Heavy- and light-chain replacements in an antibody Fv against a SHOCT-like domain-containing protein

The target is a SHOCT-like domain-containing protein from Succinivibrionaceae, and the sequence shown may be one domain of it. The surface in question is built mostly from helices, with short loops at Phe27, Leu28 and Thr45. It poses a mixed chemical problem. Greasy side chains (Met18, Phe22, Ile36, Phe39, Leu40, Phe44) sit among charged ones (Glu32, Lys35, Asp38) and small residues (Ala15, Ala19, Gly42, Ala43) that offer little side chain to hold. A binder has to cover the greasy area, answer the charges and find some grip where the target is nearly bare.

Target sequence: MTPKQFESEMNYLVARHMAECFLKQGFLTKTEFRKIDDFLIGAFTPLIGKLLTLSLDKSGDKSE

The binder is an antibody Fv, with a heavy chain (HC) and a light chain (LC). Residues are numbered sequentially along each chain. The predicted structure of the starting design does not settle on a reliable placement against the target, so its contacts cannot be read with confidence.

Starting design: VH: EVQLVQSGPEVKKPGASIKVSCRASGYNFRFYPTTWVRQAPGQGLEWMGWIDALLGLTNSAQKFQGRVTMTTDTSTSTAYMEVRSLRSDDTAVYYCARQEIDEDSGGSLDYWGQGTLVTVSS VL: DIVMTQSPLSLPVTLGQPASISCRSSRGLLHSNGNNRLNWFQQRPGQSPRRLIHNASNRASGVPDRFSGSGSRTDFTLKISRVEAEDVGVYYCMQSLQQPLTFGQGTKVEIK

Predicted starting complex, target first:
Amino acid sequence: MTPKQFESEMNYLVARHMAECFLKQGFLTKTEFRKIDDFLIGAFTPLIGKLLTLSLDKSGDKSE
Amino acid sequence: EVQLVQSGPEVKKPGASIKVSCRASGYNFRFYPTTWVRQAPGQGLEWMGWIDALLGLTNSAQKFQGRVTMTTDTSTSTAYMEVRSLRSDDTAVYYCARQEIDEDSGGSLDYWGQGTLVTVSS
Amino acid sequence: DIVMTQSPLSLPVTLGQPASISCRSSRGLLHSNGNNRLNWFQQRPGQSPRRLIHNASNRASGVPDRFSGSGSRTDFTLKISRVEAEDVGVYYCMQSLQQPLTFGQGTKVEIK
């Protein structure tokens, strides 16, 4: 993994974690979190970290 | 109604800085990043970067890194973009736009400010 | 970076006739959700850009149905079925699959 790709992975994971905290606190719905996560994937282009999103999509949970 | 209202036109000397404001209304400012795009006279559109008020994150195009600072004031729903060390080739109309994050909207720029003309002349 | 290439760059048109603008990307724009992340904007003289199309073919609210988008992967087209005087301006495609967001060079539409 290149230093640039490592930085992208870390930036994504940090940003995603901040959004997850808002989800747990009830400031975001699951749908809003998915939208934010998709934006972060486009912003930071993670290769490994985006696998977390695939797992979430397969769960199929669309409740608030 | 979604609106983005920008600060007025400015004339600057090379080496100066400019701070453009973009006041948002009609939506929850926290949930949509604000994206900045510029257009030199007679030229196309160039993405500069974005800022997000929810997470406090920003990203800018590589050519502007080190010269551009983006900030927000959530109490007034206002985004700011500052360009330092202005050069004549920074003469452009600077736009703010709302960054759509809804999957159905494809990450588009759905609402645009009216633009701010910044002229850099010696 | 994803390079976006428009053609033609200048498009003189006759009122009431169809017009077509091509946009090609240097890589595929298909998102994992099945949508192509390709957008079209109209910039009338002296105005800011206005979104016409997102996801390659979805018209934005308030956009007349004479505007249509099509294409997939790397090749996309904006069509105006019957050009009206108000359609004069510059049209831009933009990819929104990944940052940096990148635009085509623009296509200037004029009434001849």

The structures here are computed, and so are the binding outcomes, which derive from interface scores on those structures and not from any measurement.

1. The predicted binding outcome for HC N59Q, with the starting design as the point of comparison, is a large gain. Position 59 lies in CDR-H2. With no dependable placement for the starting design, there is no earlier contact for Asn59 to compare. In the variant, the side chain of Gln59 hydrogen-bonds to the backbone of target Ala43 and rests against that residue. Glutamine keeps asparagine's polar amide on a longer side chain, and the extra length may help it reach a target residue that offers little besides backbone. This variant becomes the current lead.

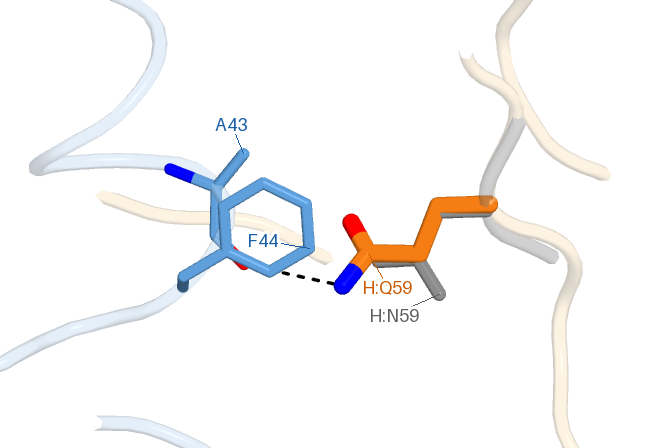
Close-up of HC N59Q with target residues Ala43 and Phe44; the old side chain is gray, the new one orange and the target's residues blue. These views use one predicted model apiece and draw its polar contacts as dashes; the text goes by what most predictions agree on, which may be fewer bonds.

2. When introduced into this binder, HC D102L is predicted to improve binding to the target, by a plain margin over the current lead. Asp102, in CDR-H3, forms a salt bridge with target Lys35. Leu102 gives up that charge pairing and lies against the same lysine instead, probably using the carbon-rich part of its side chain. Contacts shift elsewhere too: HC Leu54 gains target Leu28 and LC His31 gains Asp38, while HC Phe31 loses Glu32 and HC Ile101 loses Lys35. The contacts show an exchange, and do not establish which part of it matters most. The replacement is carried forward, and the current lead now holds N59Q and D102L.

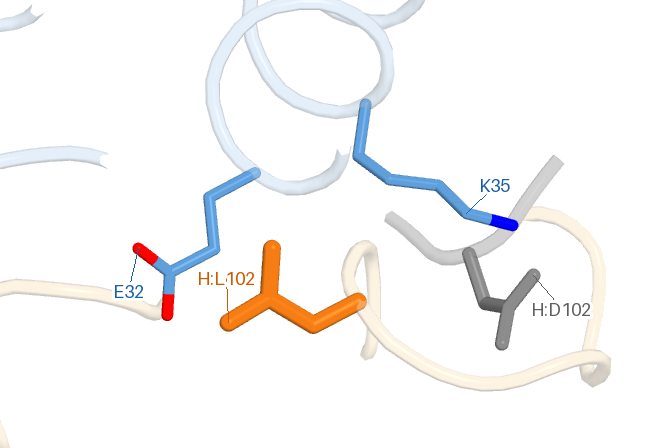
Close-up of HC D102L with target residues Glu32 and Lys35.

3. HC Q59W: a far worse binder than the current lead, by prediction. In the lead, the Gln59 side chain hydrogen-bonds to the backbone of target Ala43 and touches both Ala43 and Phe44. With Trp59 the model no longer finds a dependable placement, so no replacement contacts can be described. Tryptophan is much bulkier and lacks the amide group, and either difference could plausibly upset this spot. The lead keeps Gln59.

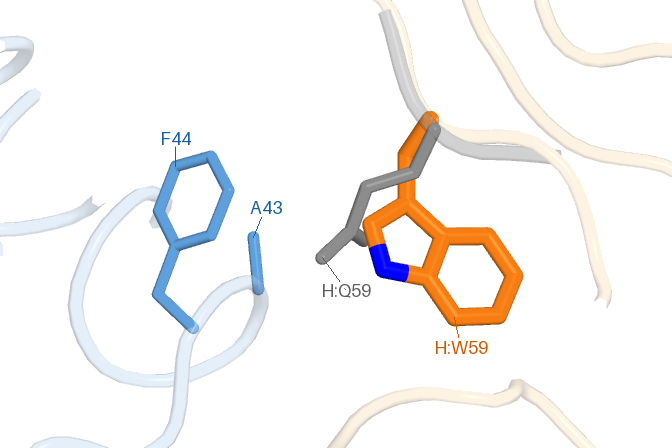
Close-up of HC Q59W, with the variant laid onto the earlier design's pose and target residues Ala43 and Phe44 drawn.

4. In this model, LC Q98P appears to leave the binder no better or worse at binding the target than the current lead. Gln98 belongs to CDR-L3 and sits against target Gly42 and Thr45. Proline, smaller and without the amide, keeps only slight contact with the same two residues. Since thinning this contact changes the prediction so little, the side chain at LC 98 probably contributes little to the predicted binding. The lead is unchanged.

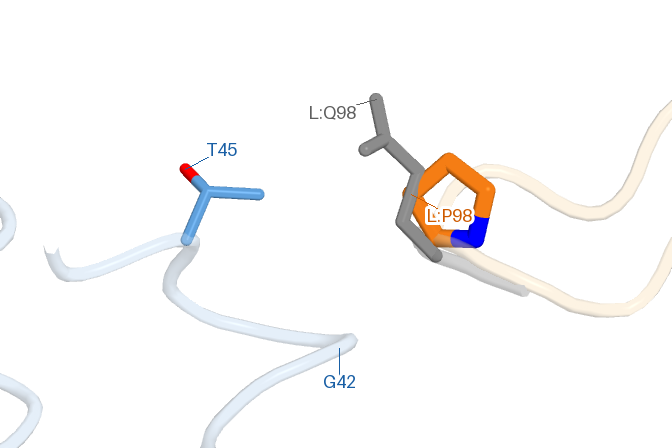
Close-up of LC Q98P with target residues Gly42 and Thr45.

5. Following HC P33H, the complex with the target is predicted to be far less stable than that of the current lead. Pro33, in CDR-H1, lies against the aromatic ring of target Phe39. Once histidine takes its place, the predicted complex loses its reliable placement, and the contact cannot be traced further. Histidine is larger and more polar than proline, which may suit a close, greasy neighbor poorly. Pro33 stays in the lead.

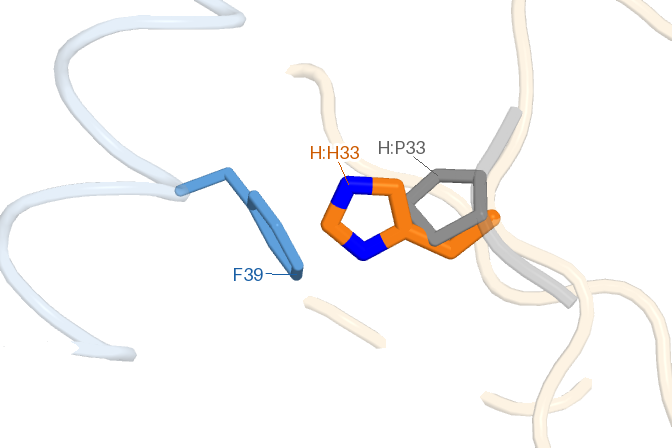
Close-up of HC P33H, with the variant laid onto the earlier design's pose and target residue Phe39 drawn.

6. The predicted binding outcome for HC W50E, with the current lead as the point of comparison, is a large loss. Trp50, in CDR-H2, spreads its aromatic side chain over target Phe39 and Ala43. Glu50 leaves the model without a trustworthy arrangement of the two proteins. The likely reason is charge: glutamate puts a negative, water-loving group where a broad greasy one had faced greasy target residues. The lead retains Trp50.

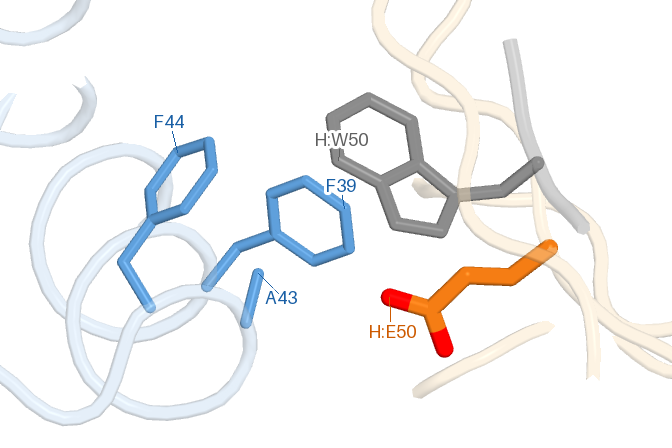
Close-up of HC W50E with target residues Phe39, Ala43 and Phe44.

7. When introduced into this binder, LC L97I is predicted to have almost no effect on binding to the target, relative to the current lead. Leu97 is in CDR-L3, at the margin of the interface, where it makes only a glancing contact with target Gly42. Ile97 makes the same faint contact. The two side chains are alike in size and greasiness, and neither has much of the target within reach, so a flat result is unsurprising. The lead keeps Leu97.

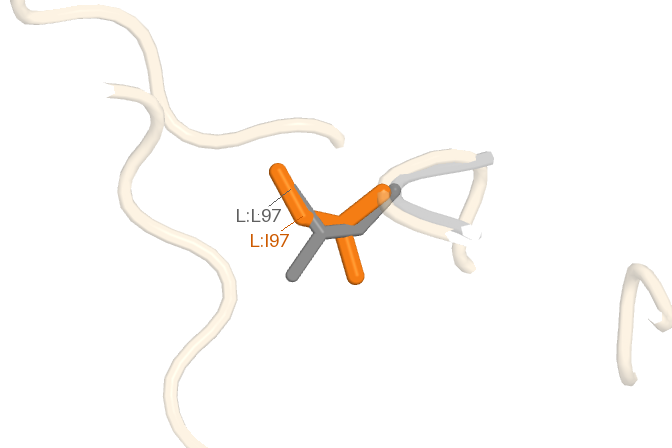
Close-up of LC L97I, where no target residue is close enough to be drawn.

8. HC L55P: a far worse binder than the current lead, according to the prediction. Leu55, in CDR-H2, reaches a greasy cluster on the target made up of Met18, Ala19, Phe22 and Leu40. With Pro55, the model cannot place the binder reliably, and none of those contacts can be confirmed. Proline is smaller and its ring is rigid, so it may fail to fill the space that leucine occupies. Leu55 remains in the lead.

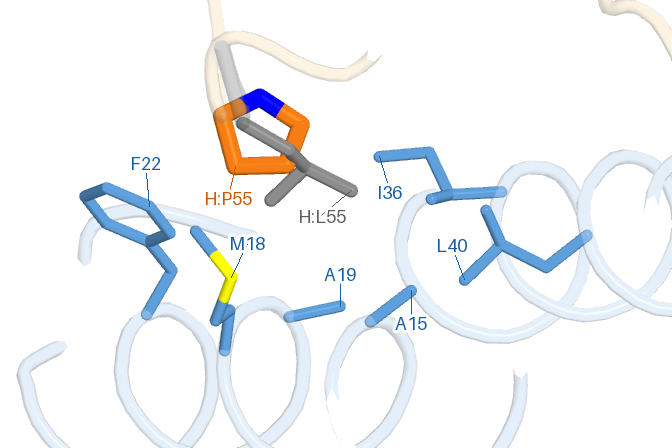
Close-up of HC L55P, with the variant laid onto the earlier design's pose and target residues Ala15, Met18, Ala19, Phe22, Ile36 and Leu40 drawn.

9. In this model, LC R37N appears to leave the binder much worse at binding the target than the current lead. Arg37, in CDR-L1, forms a salt bridge with target Asp38. Asn37 has no lasting contact with the target, and the whole binder shifts in its predicted position. Along with that shift, HC Phe31 and HC Leu54 both come away from target Leu28, and HC Gln99 comes away from Phe39. Asparagine is shorter than arginine and carries no positive charge, so the pairing with Asp38 cannot be kept. Arg37 stays.

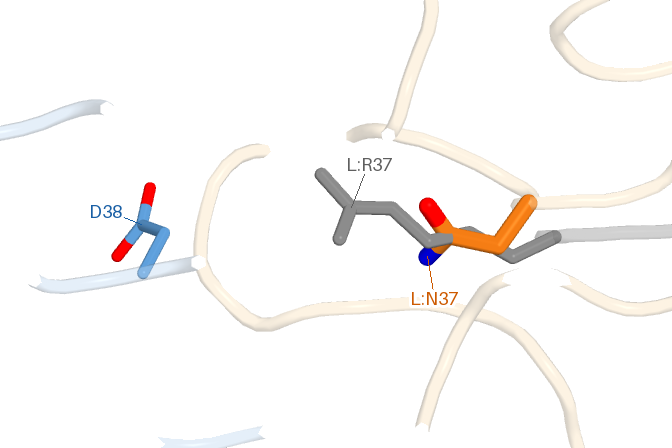
Close-up of LC R37N with target residue Asp38.

10. Following HC D52Y, the complex with the target is predicted to be more stable than that of the current lead, by a plain margin. Asp52, in CDR-H2, has no lasting contact with the target. Tyr52 lies against target Ile36 and Phe39, and the backbone of HC Glu103 gains a hydrogen bond to Lys35. There are costs as well: HC Leu54 loses Leu28, and HC Gln59 loses its packing against Ala43 and Phe44. An aromatic side chain is a better match than a charged one for two greasy neighbors, which probably accounts for part of the gain. The replacement is carried forward, and the current lead now holds N59Q, D102L and D52Y.

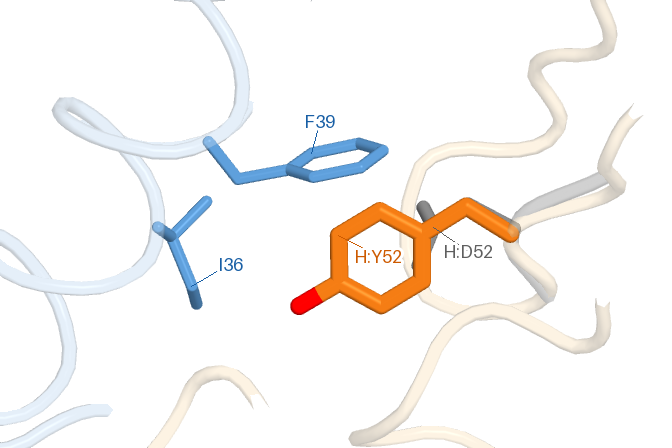
Close-up of HC D52Y with target residues Ile36 and Phe39.

11. The predicted binding outcome for HC Y52V, with the current lead as the point of comparison, is a large loss. Tyr52 covers target Ile36 and Phe39. Val52 still meets Phe39 but no longer Ile36, and the hydrogen bond from the backbone of HC Glu103 to Lys35 disappears. Valine is greasy but much smaller than tyrosine, so it probably covers too little of this surface. Whether the lost contacts fully account for so large a drop is uncertain. The lead keeps Tyr52.

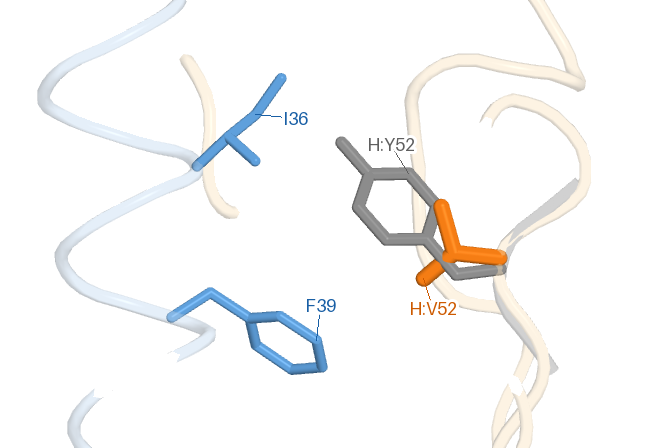
Close-up of HC Y52V with target residues Ile36 and Phe39.

12. When introduced into this binder, HC W50M is predicted to impair binding to the target severely, relative to the current lead. Trp50 rests on target Phe39 and Ala43. In the variant the binder takes up a different pose altogether, and Met50 now meets Phe22. Methionine is greasy too, but it has no broad aromatic surface, which may be what position 50 needs in order to hold the original arrangement. Trp50 stays in the lead.

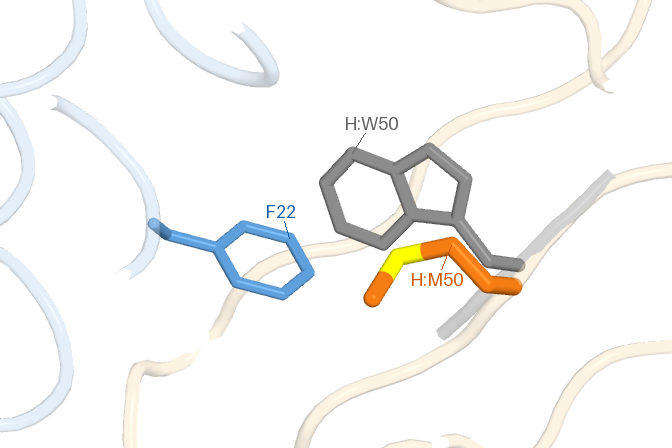
Close-up of HC W50M, with the old binder laid onto the new pose and target residue Phe22 drawn.

13. LC Q99S: little or no change in binding from the current lead, as predicted. Gln99, in CDR-L3, shares a backbone-to-backbone hydrogen bond with target Gly42 and touches Ala43. Ser99 does both as well. On the heavy chain, Trp50 gains contact with Phe44 and Gln59 with Ala43, without a clear change in the prediction. Because the hydrogen bond runs through the backbone, it does not rely on a long side chain here. The lead is unchanged.

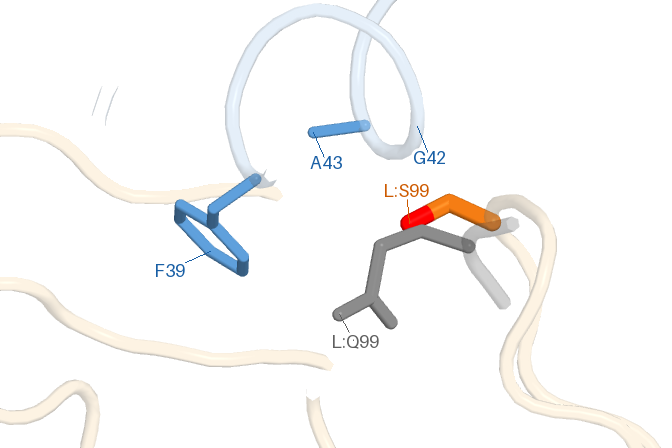
Close-up of LC Q99S with target residues Phe39, Gly42 and Ala43.

14. In this model, LC Q98L appears to leave the binder about as good at binding the target as the current lead. Gln98 sits against target Gly42 and Thr45, whereas Leu98 holds on to Gly42 and lets go of Thr45. Trading a polar side chain for a greasy one of similar size makes no clear difference, which suggests that the contact with Thr45 carries little weight. Gln98 remains in the lead.

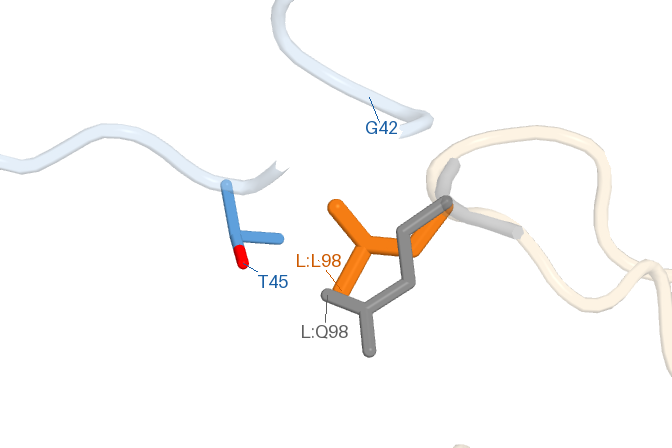
Close-up of LC Q98L with target residues Gly42 and Thr45.

15. Following HC L55I, the complex with the target is predicted to be less stable than that of the current lead, by a plain margin. Leu55 presses into the cluster of Met18, Ala19, Phe22 and Leu40. Ile55 has only light contact with Ala15, Met18 and Leu40. HC Leu102 picks up Glu32 and Ile36, yet the prediction still falls. The two side chains have the same number of carbons and are equally greasy, so the difference probably lies in their shape. The lead keeps Leu55.

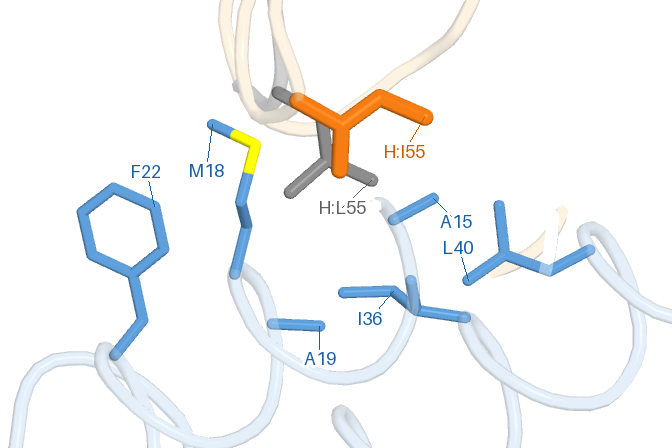
Close-up of HC L55I with target residues Ala15, Met18, Ala19, Phe22, Ile36 and Leu40.

16. The predicted binding outcome for HC Y52L, with the current lead as the point of comparison, is a wash. Leu52 stays against target Phe39 but loses Ile36, and the backbone hydrogen bond from HC Glu103 to Lys35 goes as well. HC Leu54 gains Leu28. Valine at this position has the same losses and a far worse prediction, so those losses alone cannot explain the valine result. Leucine's larger greasy side chain may be part of the difference. Tyr52 stays in the lead.

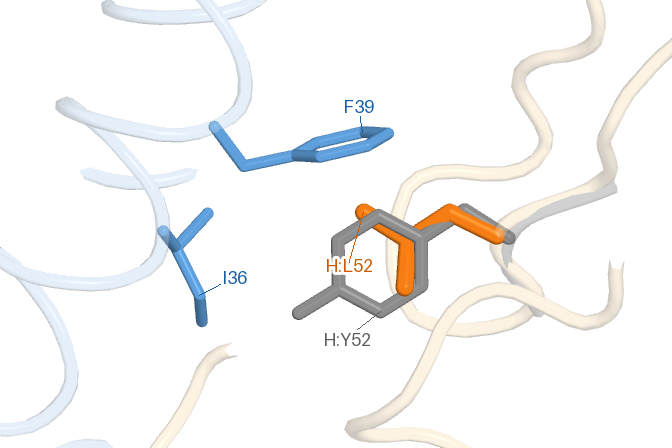
Close-up of HC Y52L with target residues Ile36 and Phe39.

The best design overall is therefore the one that carries HC N59Q, D102L and D52Y. It is predicted to bind far better than the starting design, and its modelled interface is a confident one.

Final design: VH: EVQLVQSGPEVKKPGASIKVSCRASGYNFRFYPTTWVRQAPGQGLEWMGWIYALLGLTQSAQKFQGRVTMTTDTSTSTAYMEVRSLRSDDTAVYYCARQEILEDSGGSLDYWGQGTLVTVSS VL: DIVMTQSPLSLPVTLGQPASISCRSSRGLLHSNGNNRLNWFQQRPGQSPRRLIHNASNRASGVPDRFSGSGSRTDFTLKISRVEAEDVGVYYCMQSLQQPLTFGQGTKVEIK

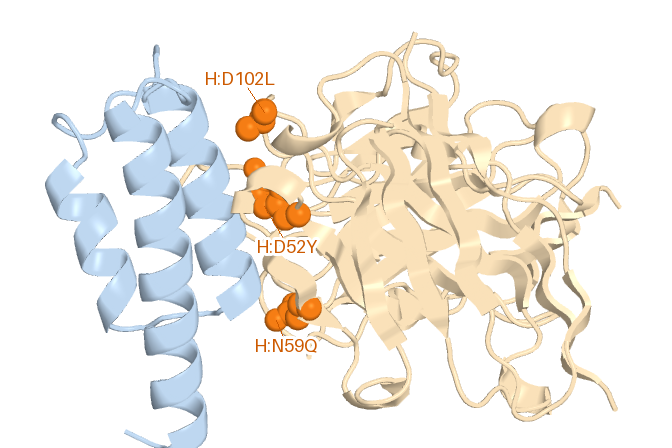
The whole final complex, with the target in pale blue, the binder in pale orange and the side chains that differ from the starting design as orange spheres.

What this target wants, as far as the predictions go, is a heavy chain that covers the greasy helical surface and a light chain that answers Asp38. CDR-H2 carries much of the interface. Position 50 favors tryptophan over Ala43 and Phe39: both a charged and a flexible greasy substitute fare far worse. Position 55 favors leucine against Met18, Ala19, Phe22 and Leu40, and even isoleucine is a step down. Position 52 favors a sizeable greasy or aromatic side chain near Phe39. Tyrosine and leucine score about alike, while valine appears too small. Position 59 favors glutamine, whose side chain hydrogen-bonds to the backbone of Ala43, and tryptophan is to be avoided there.

In CDR-H1, proline at position 33 suits Phe39 better than histidine does. In CDR-H3, leucine at position 102 is preferred to aspartate beside Lys35, although a salt bridge is lost in the exchange. The final model still pairs HC Asp104 with that lysine, a contact no variant tests. On the light chain, Arg37 appears to matter for its charge pairing with Asp38, and asparagine is a poor substitute. LC positions 97, 98 and 99 tolerate the replacements tried, so they look like better places for changes made for other reasons than for gains in predicted binding.

The predictions thus favor filling the greasy surface with side chains of the right size and shape, keeping the positive charge opposite Asp38, and avoiding charge or polarity where the heavy chain meets Phe39.